The target is the PTS system IIA component (Glc family) from Bacillota.

Target sequence: MSLLKKLGKKELQLFADTDVVSPVNGEIIPASEINDGVFAQEMMGQTIGIIPSDGTVVSPVNGTIVALYPTGHAFGIMGKNGNGYLIHIGINTSSMNGKGFKCFVQQGDEVAAGQKIIDVDLSEVKKEGHDTTIMIIVTDKAKDDYKIDFIDPTIVERANKINK

Starting binder sequence: DEEEKEEYKEILKELLEELKEEKKDEGIDLDDYISPAEFFLEILDTGDDEFVSAFHKSLNNFIEKLIEFLRRRRR

Predicted starting complex, target first:
Amino acid sequence: MSLLKKLGKKELQLFADTDVVSPVNGEIIPASEINDGVFAQEMMGQTIGIIPSDGTVVSPVNGTIVALYPTGHAFGIMGKNGNGYLIHIGINTSSMNGKGFKCFVQQGDEVAAGQKIIDVDLSEVKKEGHDTTIMIIVTDKAKDDYKIDFIDPTIVERANKINK
Amino acid sequence: DEEEKEEYKEILKELLEELKEEKKDEGIDLDDYISPAEFFLEILDTGDDEFVSAFHKSLNNFIEKLIEFLRRRRR
């Protein structure tokens, strides 16, 4: 039993409210390499992709779950840094109707960066013929031209900081 | 507001239905619009107002492009 659990949930904040972490183990790719025109053109906001090596998906930021798709293939978080984030698991995976997705949170929940949100069965996603790439989409706060300065494409572990 | 969100839903549902009818005749280019239309509809159905508002510009731009695309095909 870790000392952090004994001290209570106030010590769950291993990351600053300005930190963005990888929601999965995998390989970061630029939006242009995502095999879907909407995501590749960043039509919904600044986007990076991560090709996952396993199916545990955590929150990339400290924030609040503000959208949770009933199928479990995507969720939205309003970050304490003032940005909204959409995490979309796989391409066209809404058509799986929740098969292979297990959600551990509810809409309205406060979450910490690195907190488990969804387990996805990557084998089931691939078996159904879907690309497993996970997209992080950042909504614009409608302020100055600031964009998140993500690290260059590389192999990352879950909860590694991915903003510079 | 909440009425504006419902108007977007109805617009997208009508456009999506039109896209699916045309897909029965022709295939490939229409998938590039059907998938994003369904995605935006899911955001409107499941997101709270603050989250949906963060996508407002992208949604307007997509709807304008989709309407223009459909008008050109009816020629």
């Amino acid at each position: 039993m870790s000392l952090l659990k004994k001290l209570g949930k106030k010590e769950l904040q291993l990351f600053a409210d300005t930190d963005v972490v990888s929601p999965v183990n995998g390989e970061i790719i630029p939006a242009s390499e995502i095999n879907d025109g909407v995501f590749a053109q960043e039509m919904m906001g600044q986007t990076i992709g991560i090709i996952p090596s396993d199916g545990t998906v955590v929150s990339p930021v400290n924030g609040t779950i503000v959208a949770l798709y009933p199928t479990g293939h995507a969720f939205g978080i309003m970050g304490k840094n003032g940005n909204g984030y959409l995490i979309h698991i796989g391409i066209n995976t809404s058509s799986m109707n929740g098969k292979g997705f297990k959600c551990f949170v509810q809409q309205g929940d406060e979450v910490a960066a690195g907190q488990k949100i969804i387990d996805v069965d990557l084998s089931e996603v691939k078996k159904e013929g879907h690309d497993t790439t996970i997209m992080i989409i950042v909504t614009d706060k409608a302020k100055d031209d600031y964009k998140i300065d993500f690290i260059d494409p590389t192999i990352v572990e879950r909860a590694n900081k991915i903003n510079k | 507001d909440e009425e504006e969100k419902e108007e977007y839903k109805e617009i997208l549902k009508e456009l999506l239905e039109e896209l699916k009818e045309e897909k029965k005749d022709e295939g490939i280019d229409l998938d590039d619009y059907i998938s994003p239309a369904e995605f935006f509809l899911e955001i409107l159905d499941t997101g709270d107002d603050e989250f949906v508002s963060a996508f407002h510009k992208s949604l307007n731009n997509f709807i304008e492009k989709l309407i223009e695309f459909l008008r050109r095909r009816r020629r």

All structures and outcomes described here are computational predictions, and none has been tested by experiment.

## Step 1: E42→D, F55→P

Introducing E42→D and F55→P into the starting binder, the first reference, lowers predicted affinity. Binder E42 lies against target Y69, and F55, in helix 3, covers target M44, L86 and T139. The variant cannot be placed reliably. Proline removes an aromatic surface and tends to disrupt helices, making it the likelier cause.

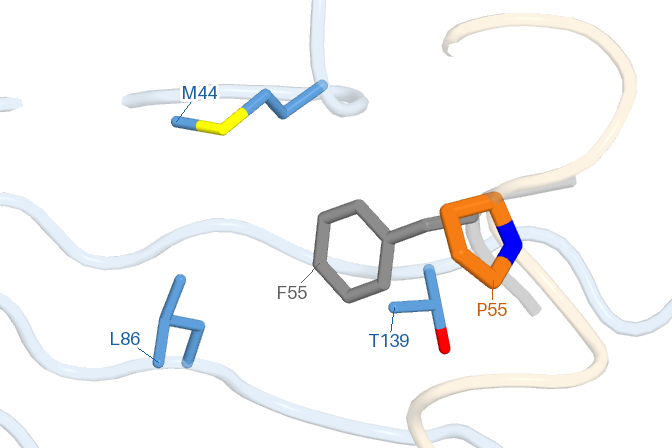
F55→P overlaid on the earlier pose near target M44, L86 and T139, with the old side chain gray, the new one orange and target residues blue. Each close-up shows one of several predicted models, with close polar atoms joined by dashes; some don't hold up in repeat predictions, and the text doesn't count them.

## Step 2: F40→M, T46→I, A54→V

The combination F40→M, T46→I and A54→V is expected to enhance affinity and becomes the reference. Near the end of helix 2, threonine only grazes the target, whereas I46 rests against target L68 and Y69 and forms a backbone hydrogen bond to target Q107. M40 keeps the contact with target M44, and position 54 moves from target T139 to M78. Added nonpolar contact may help, but the pose also shifts, and no single substitution can be credited.

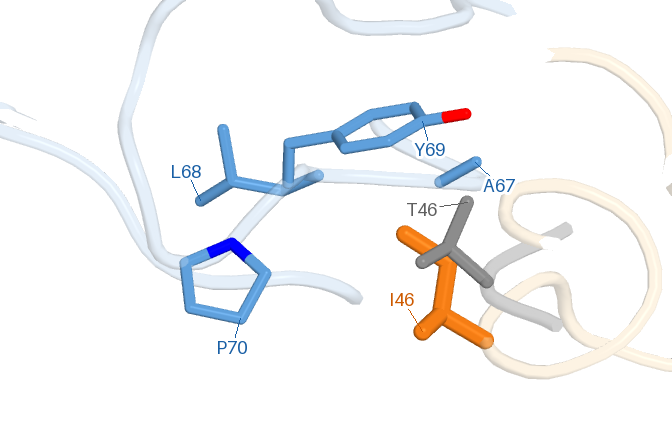
T46→I beside target A67, L68, Y69 and P70.

## Step 3: F39→L, F55→N

With F39→L and F55→N, the design ranks lower. Binder F39, in helix 2, contacts target M44, Y69, A74, L86 and H88, while F55 spans target G84, Y85, L86 and T139. No dependable binding mode emerges, probably because a smaller leucine and a polar asparagine cover this largely hydrophobic surface poorly.

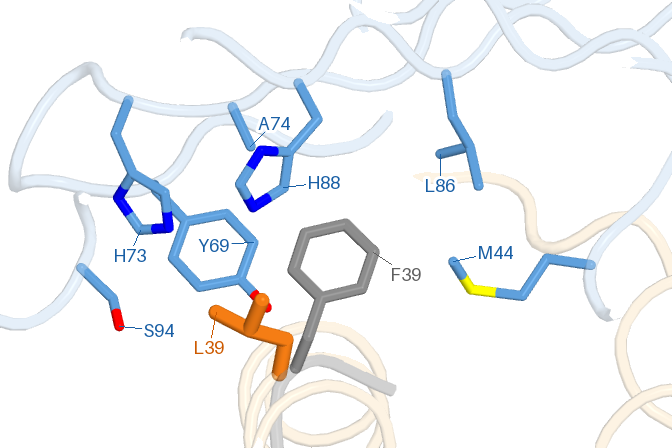
F39→L overlaid on the earlier pose near target M44, Y69, A74, L86 and H88.

## Step 4: D32→S, I43→L

Predicted affinity is higher with D32→S and I43→L, and both are retained. Serine removes a negative charge close to target D36. L43 keeps its contact and backbone hydrogen bond with target Y69 while exchanging target A67 for L86. Reduced repulsion, a better hydrophobic fit or both could account for the gain.

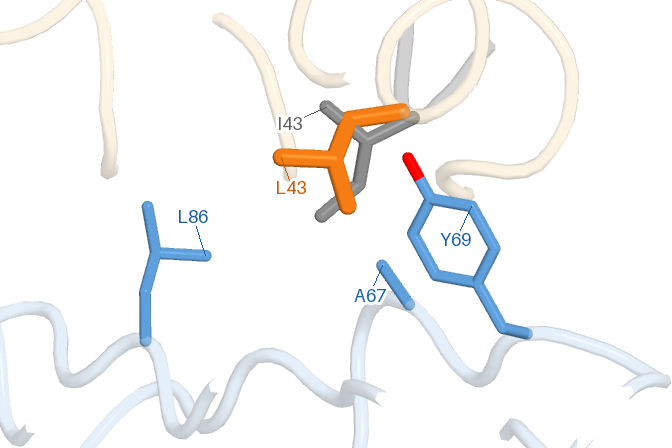
I43→L among target A67, Y69 and L86.

## Step 5: F55→Y, L66→F

The pair F55→Y and L66→F is expected to reduce affinity. Y55 still reaches target L86 and T139 but loses target G84 and Y85, and F66 makes no stable contact where leucine brushed target M43. The added hydroxyl may be awkward to accommodate in a mostly nonpolar site.

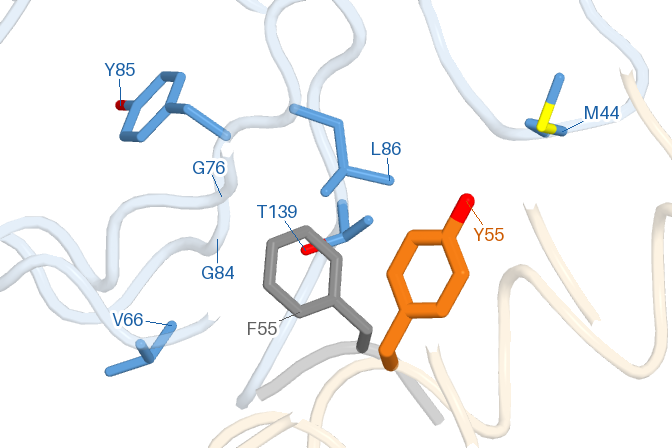
F55→Y near target G84, Y85, L86 and T139.

## Step 6: I46→M, S58→K

A variant carrying I46→M and S58→K ranks below the reference. M46 trades target L68 for P70. In helix 3, S58 hydrogen-bonds to the backbone of target M44 and touches target T139; the longer lysine instead lies along target M44 and G45 and bonds to the backbone of target D144. Binder L43 also loses its side-chain contacts, suggesting that the longer residues unsettle nearby packing.

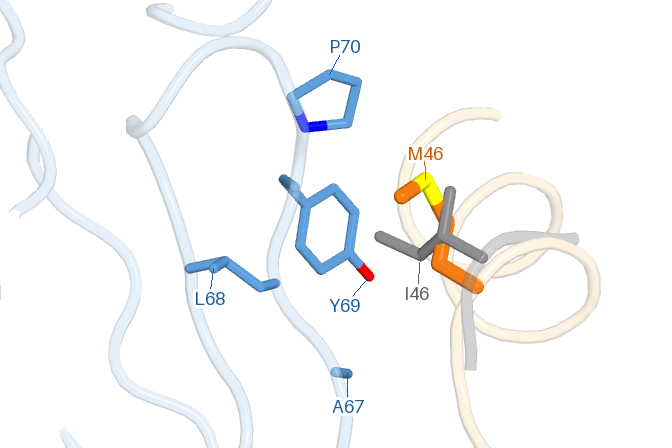
I46→M beside target A67, L68, Y69 and P70.

## Step 7: P36→L, G47→Y

Together, P36→L and G47→Y give lower predicted affinity. L36 extends from target V38 to target F39 and M44, and Y47, in the loop after helix 2, meets target A67 and Q107 and bonds to the backbone of target L68. However, binder F39 and I46 lose their backbone hydrogen bonds, so the added bulk may displace helix 2.

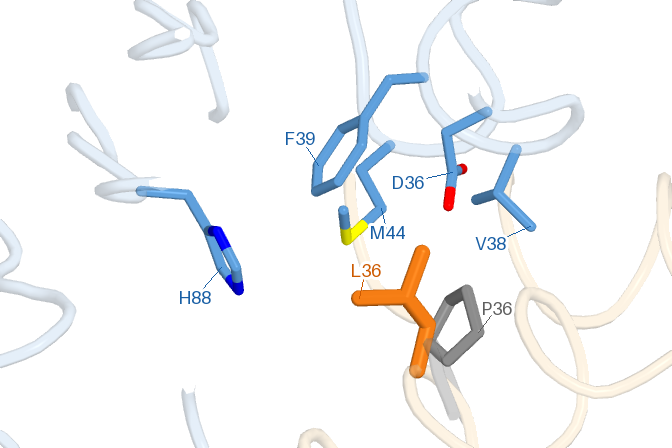
P36→L near target V38, F39 and M44.

## Step 8: H56→R, L59→I

The design with H56→R and L59→I ranks higher and is the new reference. Histidine only skims target K141, and neither new helix 3 residue touches the target consistently. The contacts do not explain this result.

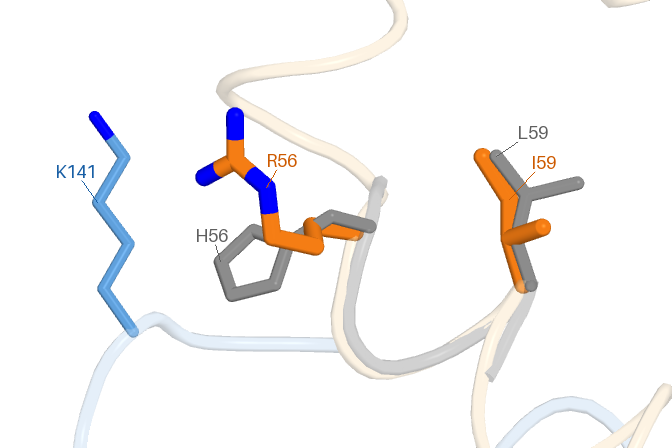
H56→R and L59→I, shown with target K141.

## Step 9: S32→F, L43→R, F62→H

Predicted affinity is far lower with S32→F, L43→R and F62→H, and no reliable complex is obtained. Phenylalanine adds bulk beside target D36, G37 and V38, arginine brings charge to the contact with target Y69 and L86, and histidine makes the ring covering target V38, M43 and M44 smaller and more polar. Any of these could be responsible.

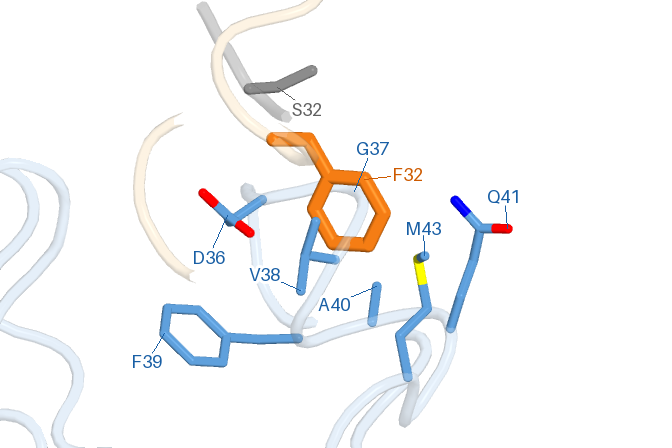
S32→F overlaid on the earlier pose near target D36, G37 and V38.

## Step 10: E50→L, F51→Y

Substituting E50→L and F51→Y in helix 3 is expected to reduce affinity. Position 50 still touches target M78 and position 51 still touches target A67, while binder F55 and K57 gain contacts. Nothing in this pattern accounts for the decline.

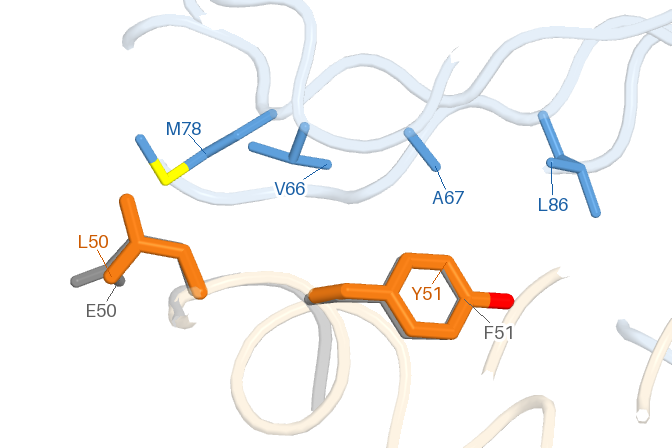
F51→Y and E50→L near target V66, A67, M78 and L86.

## Step 11: F39→Y, V54→M

F39→Y with V54→M ranks far lower. Y39 keeps only target M44, losing target Y69, A74 and H88 along with the backbone hydrogen bond. M54 moves from target M78 to G84, and the salt bridge between binder K57 and target D140 disappears. The site around binder position 39 may have no room for a hydroxyl, although methionine could also contribute.

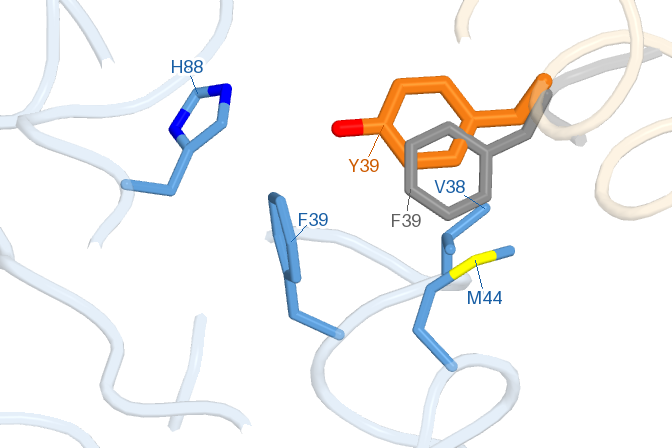
F39→Y near target V38, F39, M44 and H88, with the old binder overlaid on the new pose.

## Step 12: K57→S

On its own, K57→S lowers predicted affinity. The helix 3 lysine forms a salt bridge with target D140 and hydrogen bonds to the backbone of target A142 and D144. Serine bonds to target T139 and the D140 backbone instead. A long, positively charged side chain appears better suited to this acidic stretch.

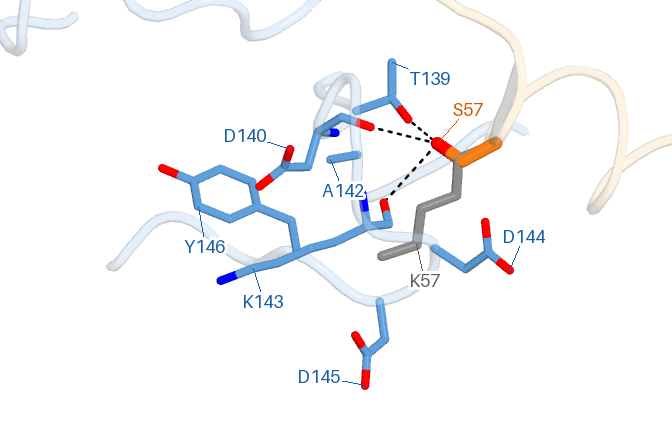
K57→S near target T139, D140, A142 and D144.

## Step 13: I46→V, F55→M

A large reduction in affinity is expected from I46→V and F55→M. V46 preserves the interactions with target Y69 and Q107, but M55 keeps only target T139, giving up target G84, Y85 and L86. Binder F39 and F62 also lose backbone hydrogen bonds. A flexible nonpolar chain seems a poor replacement for the flat ring, though that change is not isolated.

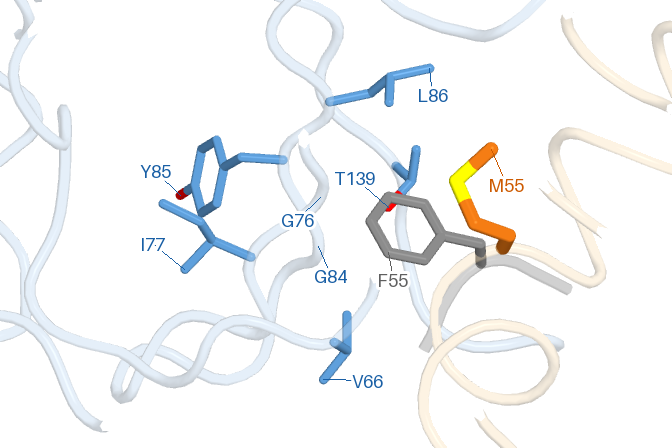
F55→M near target G84, Y85, L86 and T139.

## Step 14: Y33→F, S53→E

The variant with Y33→F and S53→E ranks lower. F33, in helix 2, still covers target V38 and M43 but lacks the hydroxyl to bond with target Q41. E53 touches target K141 without forming a salt bridge or keeping serine's hydrogen bond, and binder K57 loses its salt bridge. These polar losses may together explain the result.

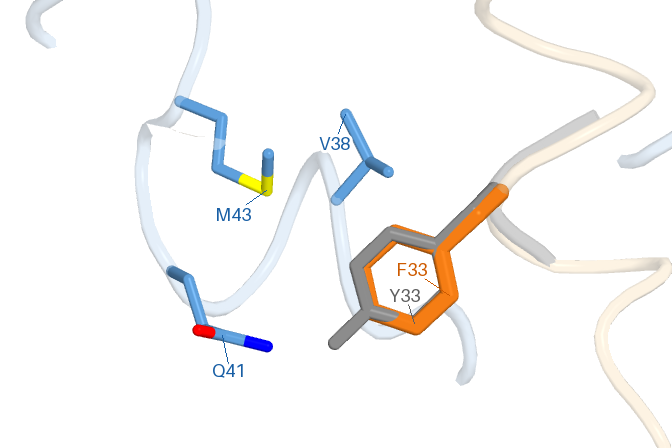
Y33→F beside target V38, Q41 and M43.

## Step 15: F55→Y, F62→L

Combining F55→Y with F62→L gives much lower predicted affinity. This time Y55 keeps the phenylalanine's contacts, adds target V66 and bonds to the backbone of target I77 and Y85. L62 retains only its side-chain contact with target M43, losing target V38, M44 and a backbone hydrogen bond. The smaller residue at 62 is the more evident liability, although tyrosine at 55 also accompanies the decline in step 5.

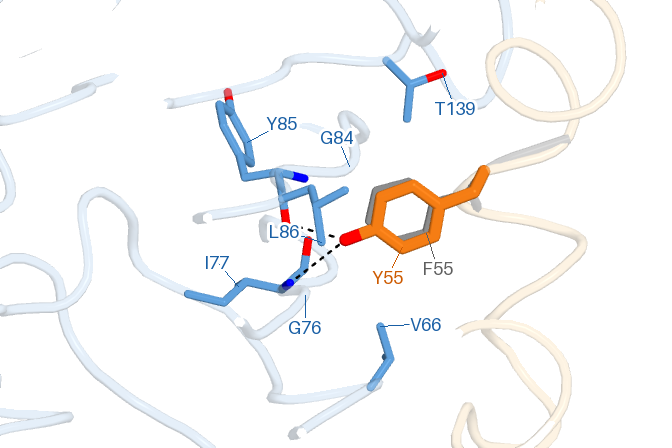
F55→Y near target V66, I77, G84, Y85, L86 and T139.

## Step 16: S53→D, S58→F

With S53→D and S58→F, the design falls far down the ranking. D53 loses the hydrogen bond to target K141. F58 reaches target M44, L86, I137 and T139 but gives up serine's hydrogen bonds to target M44 and T139, while binder M40 and K57 lose interactions. Together with step 6, this suggests that position 58 suits a small polar residue.

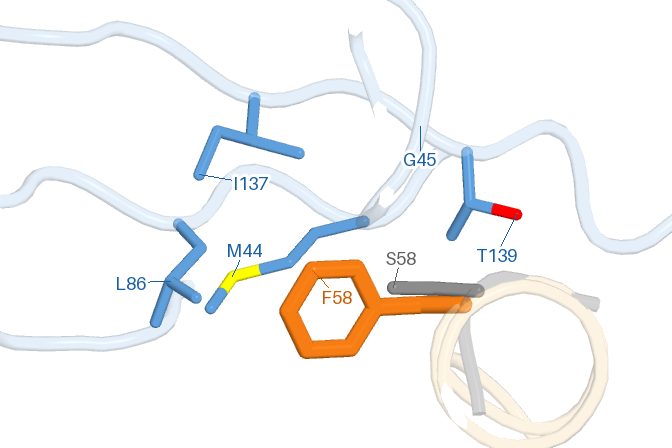
S58→F among target M44, G45, L86, I137 and T139.

## Step 17: G47→V

The single substitution G47→V is expected to enhance affinity and is carried forward. Valine makes only marginal contact with target V66 and Q107. Elsewhere, binder F39 gains target L86, I46 gains target A67 and F51 gains target V66, while binder D48 lets go of target V66. The benefit is probably indirect, with a less flexible loop repositioning neighboring hydrophobic residues.

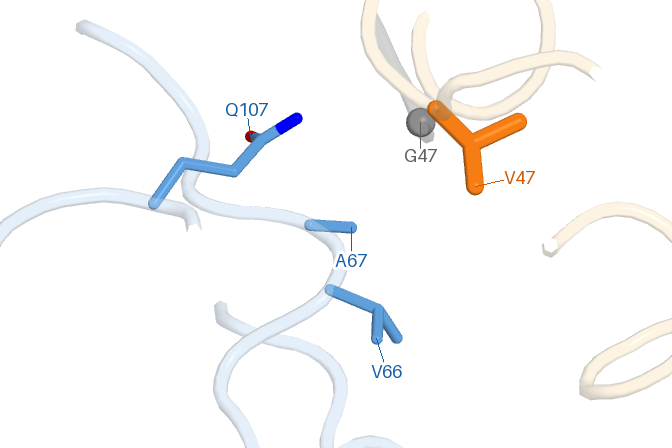
G47→V near target V66, A67 and Q107.

## Step 18: Y33→E, P36→G

Predicted affinity rises with Y33→E and P36→G, and both are kept. The two positions largely withdraw from target V38, and position 33 also leaves target M43. Binder S32 now hydrogen-bonds to target D36 and the backbone of target G37 and V38. Removing bulk may let this end of helix 2 settle against the target loop.

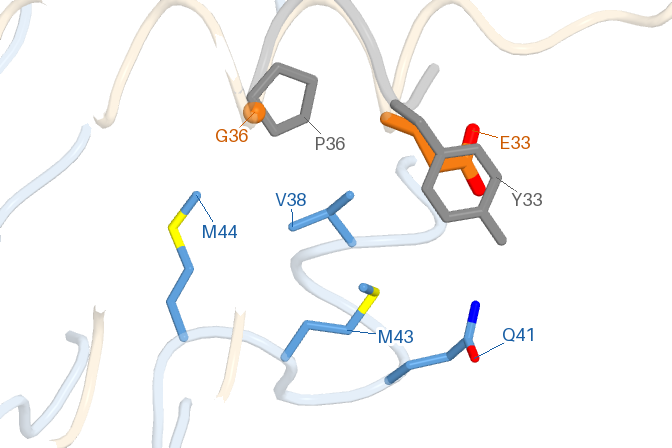
Y33→E and P36→G near target V38, Q41, M43 and M44.

## The final design and what the predictions favor

The design from step 18 is the best overall, ranking far above the start with a confidently predicted interface.

Final binder sequence: DEEEKEEYKEILKELLEELKEEKKDEGIDLDSEISGAEFMLELLDIVDDEFVSVFRKSINNFIEKLIEFLRRRRR

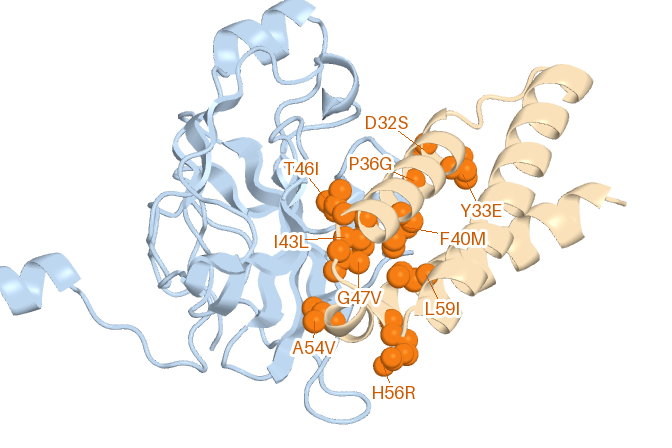
The final complex, with the target pale blue, the binder pale orange and side chains that differ from the start as orange spheres.

The predictions favor a hydrophobic center built on three binder phenylalanines: F39 against target M44, Y69, A74, L86 and H88; F55 against target V66, A67, G76, L86 and T139; and F62 against target V38, M43 and M44. Every variant replacing one of them ranks lower, though always with other substitutions present. Around them, nonpolar binder residues suit the surface: M40 at target M44, L43 and I46 at target Y69, and F51 and V54 at target M78.

At the edges, the predictions favor small polar residues at binder positions 32 and 58 for hydrogen bonding, lysine at 57 opposite target D140, and valine rather than glycine at loop position 47. They argue against negative charge beside target D36, polar or charged groups in the hydrophobic center, and bulky side chains at binder positions 32, 36 and 58, even where that bulk adds contacts.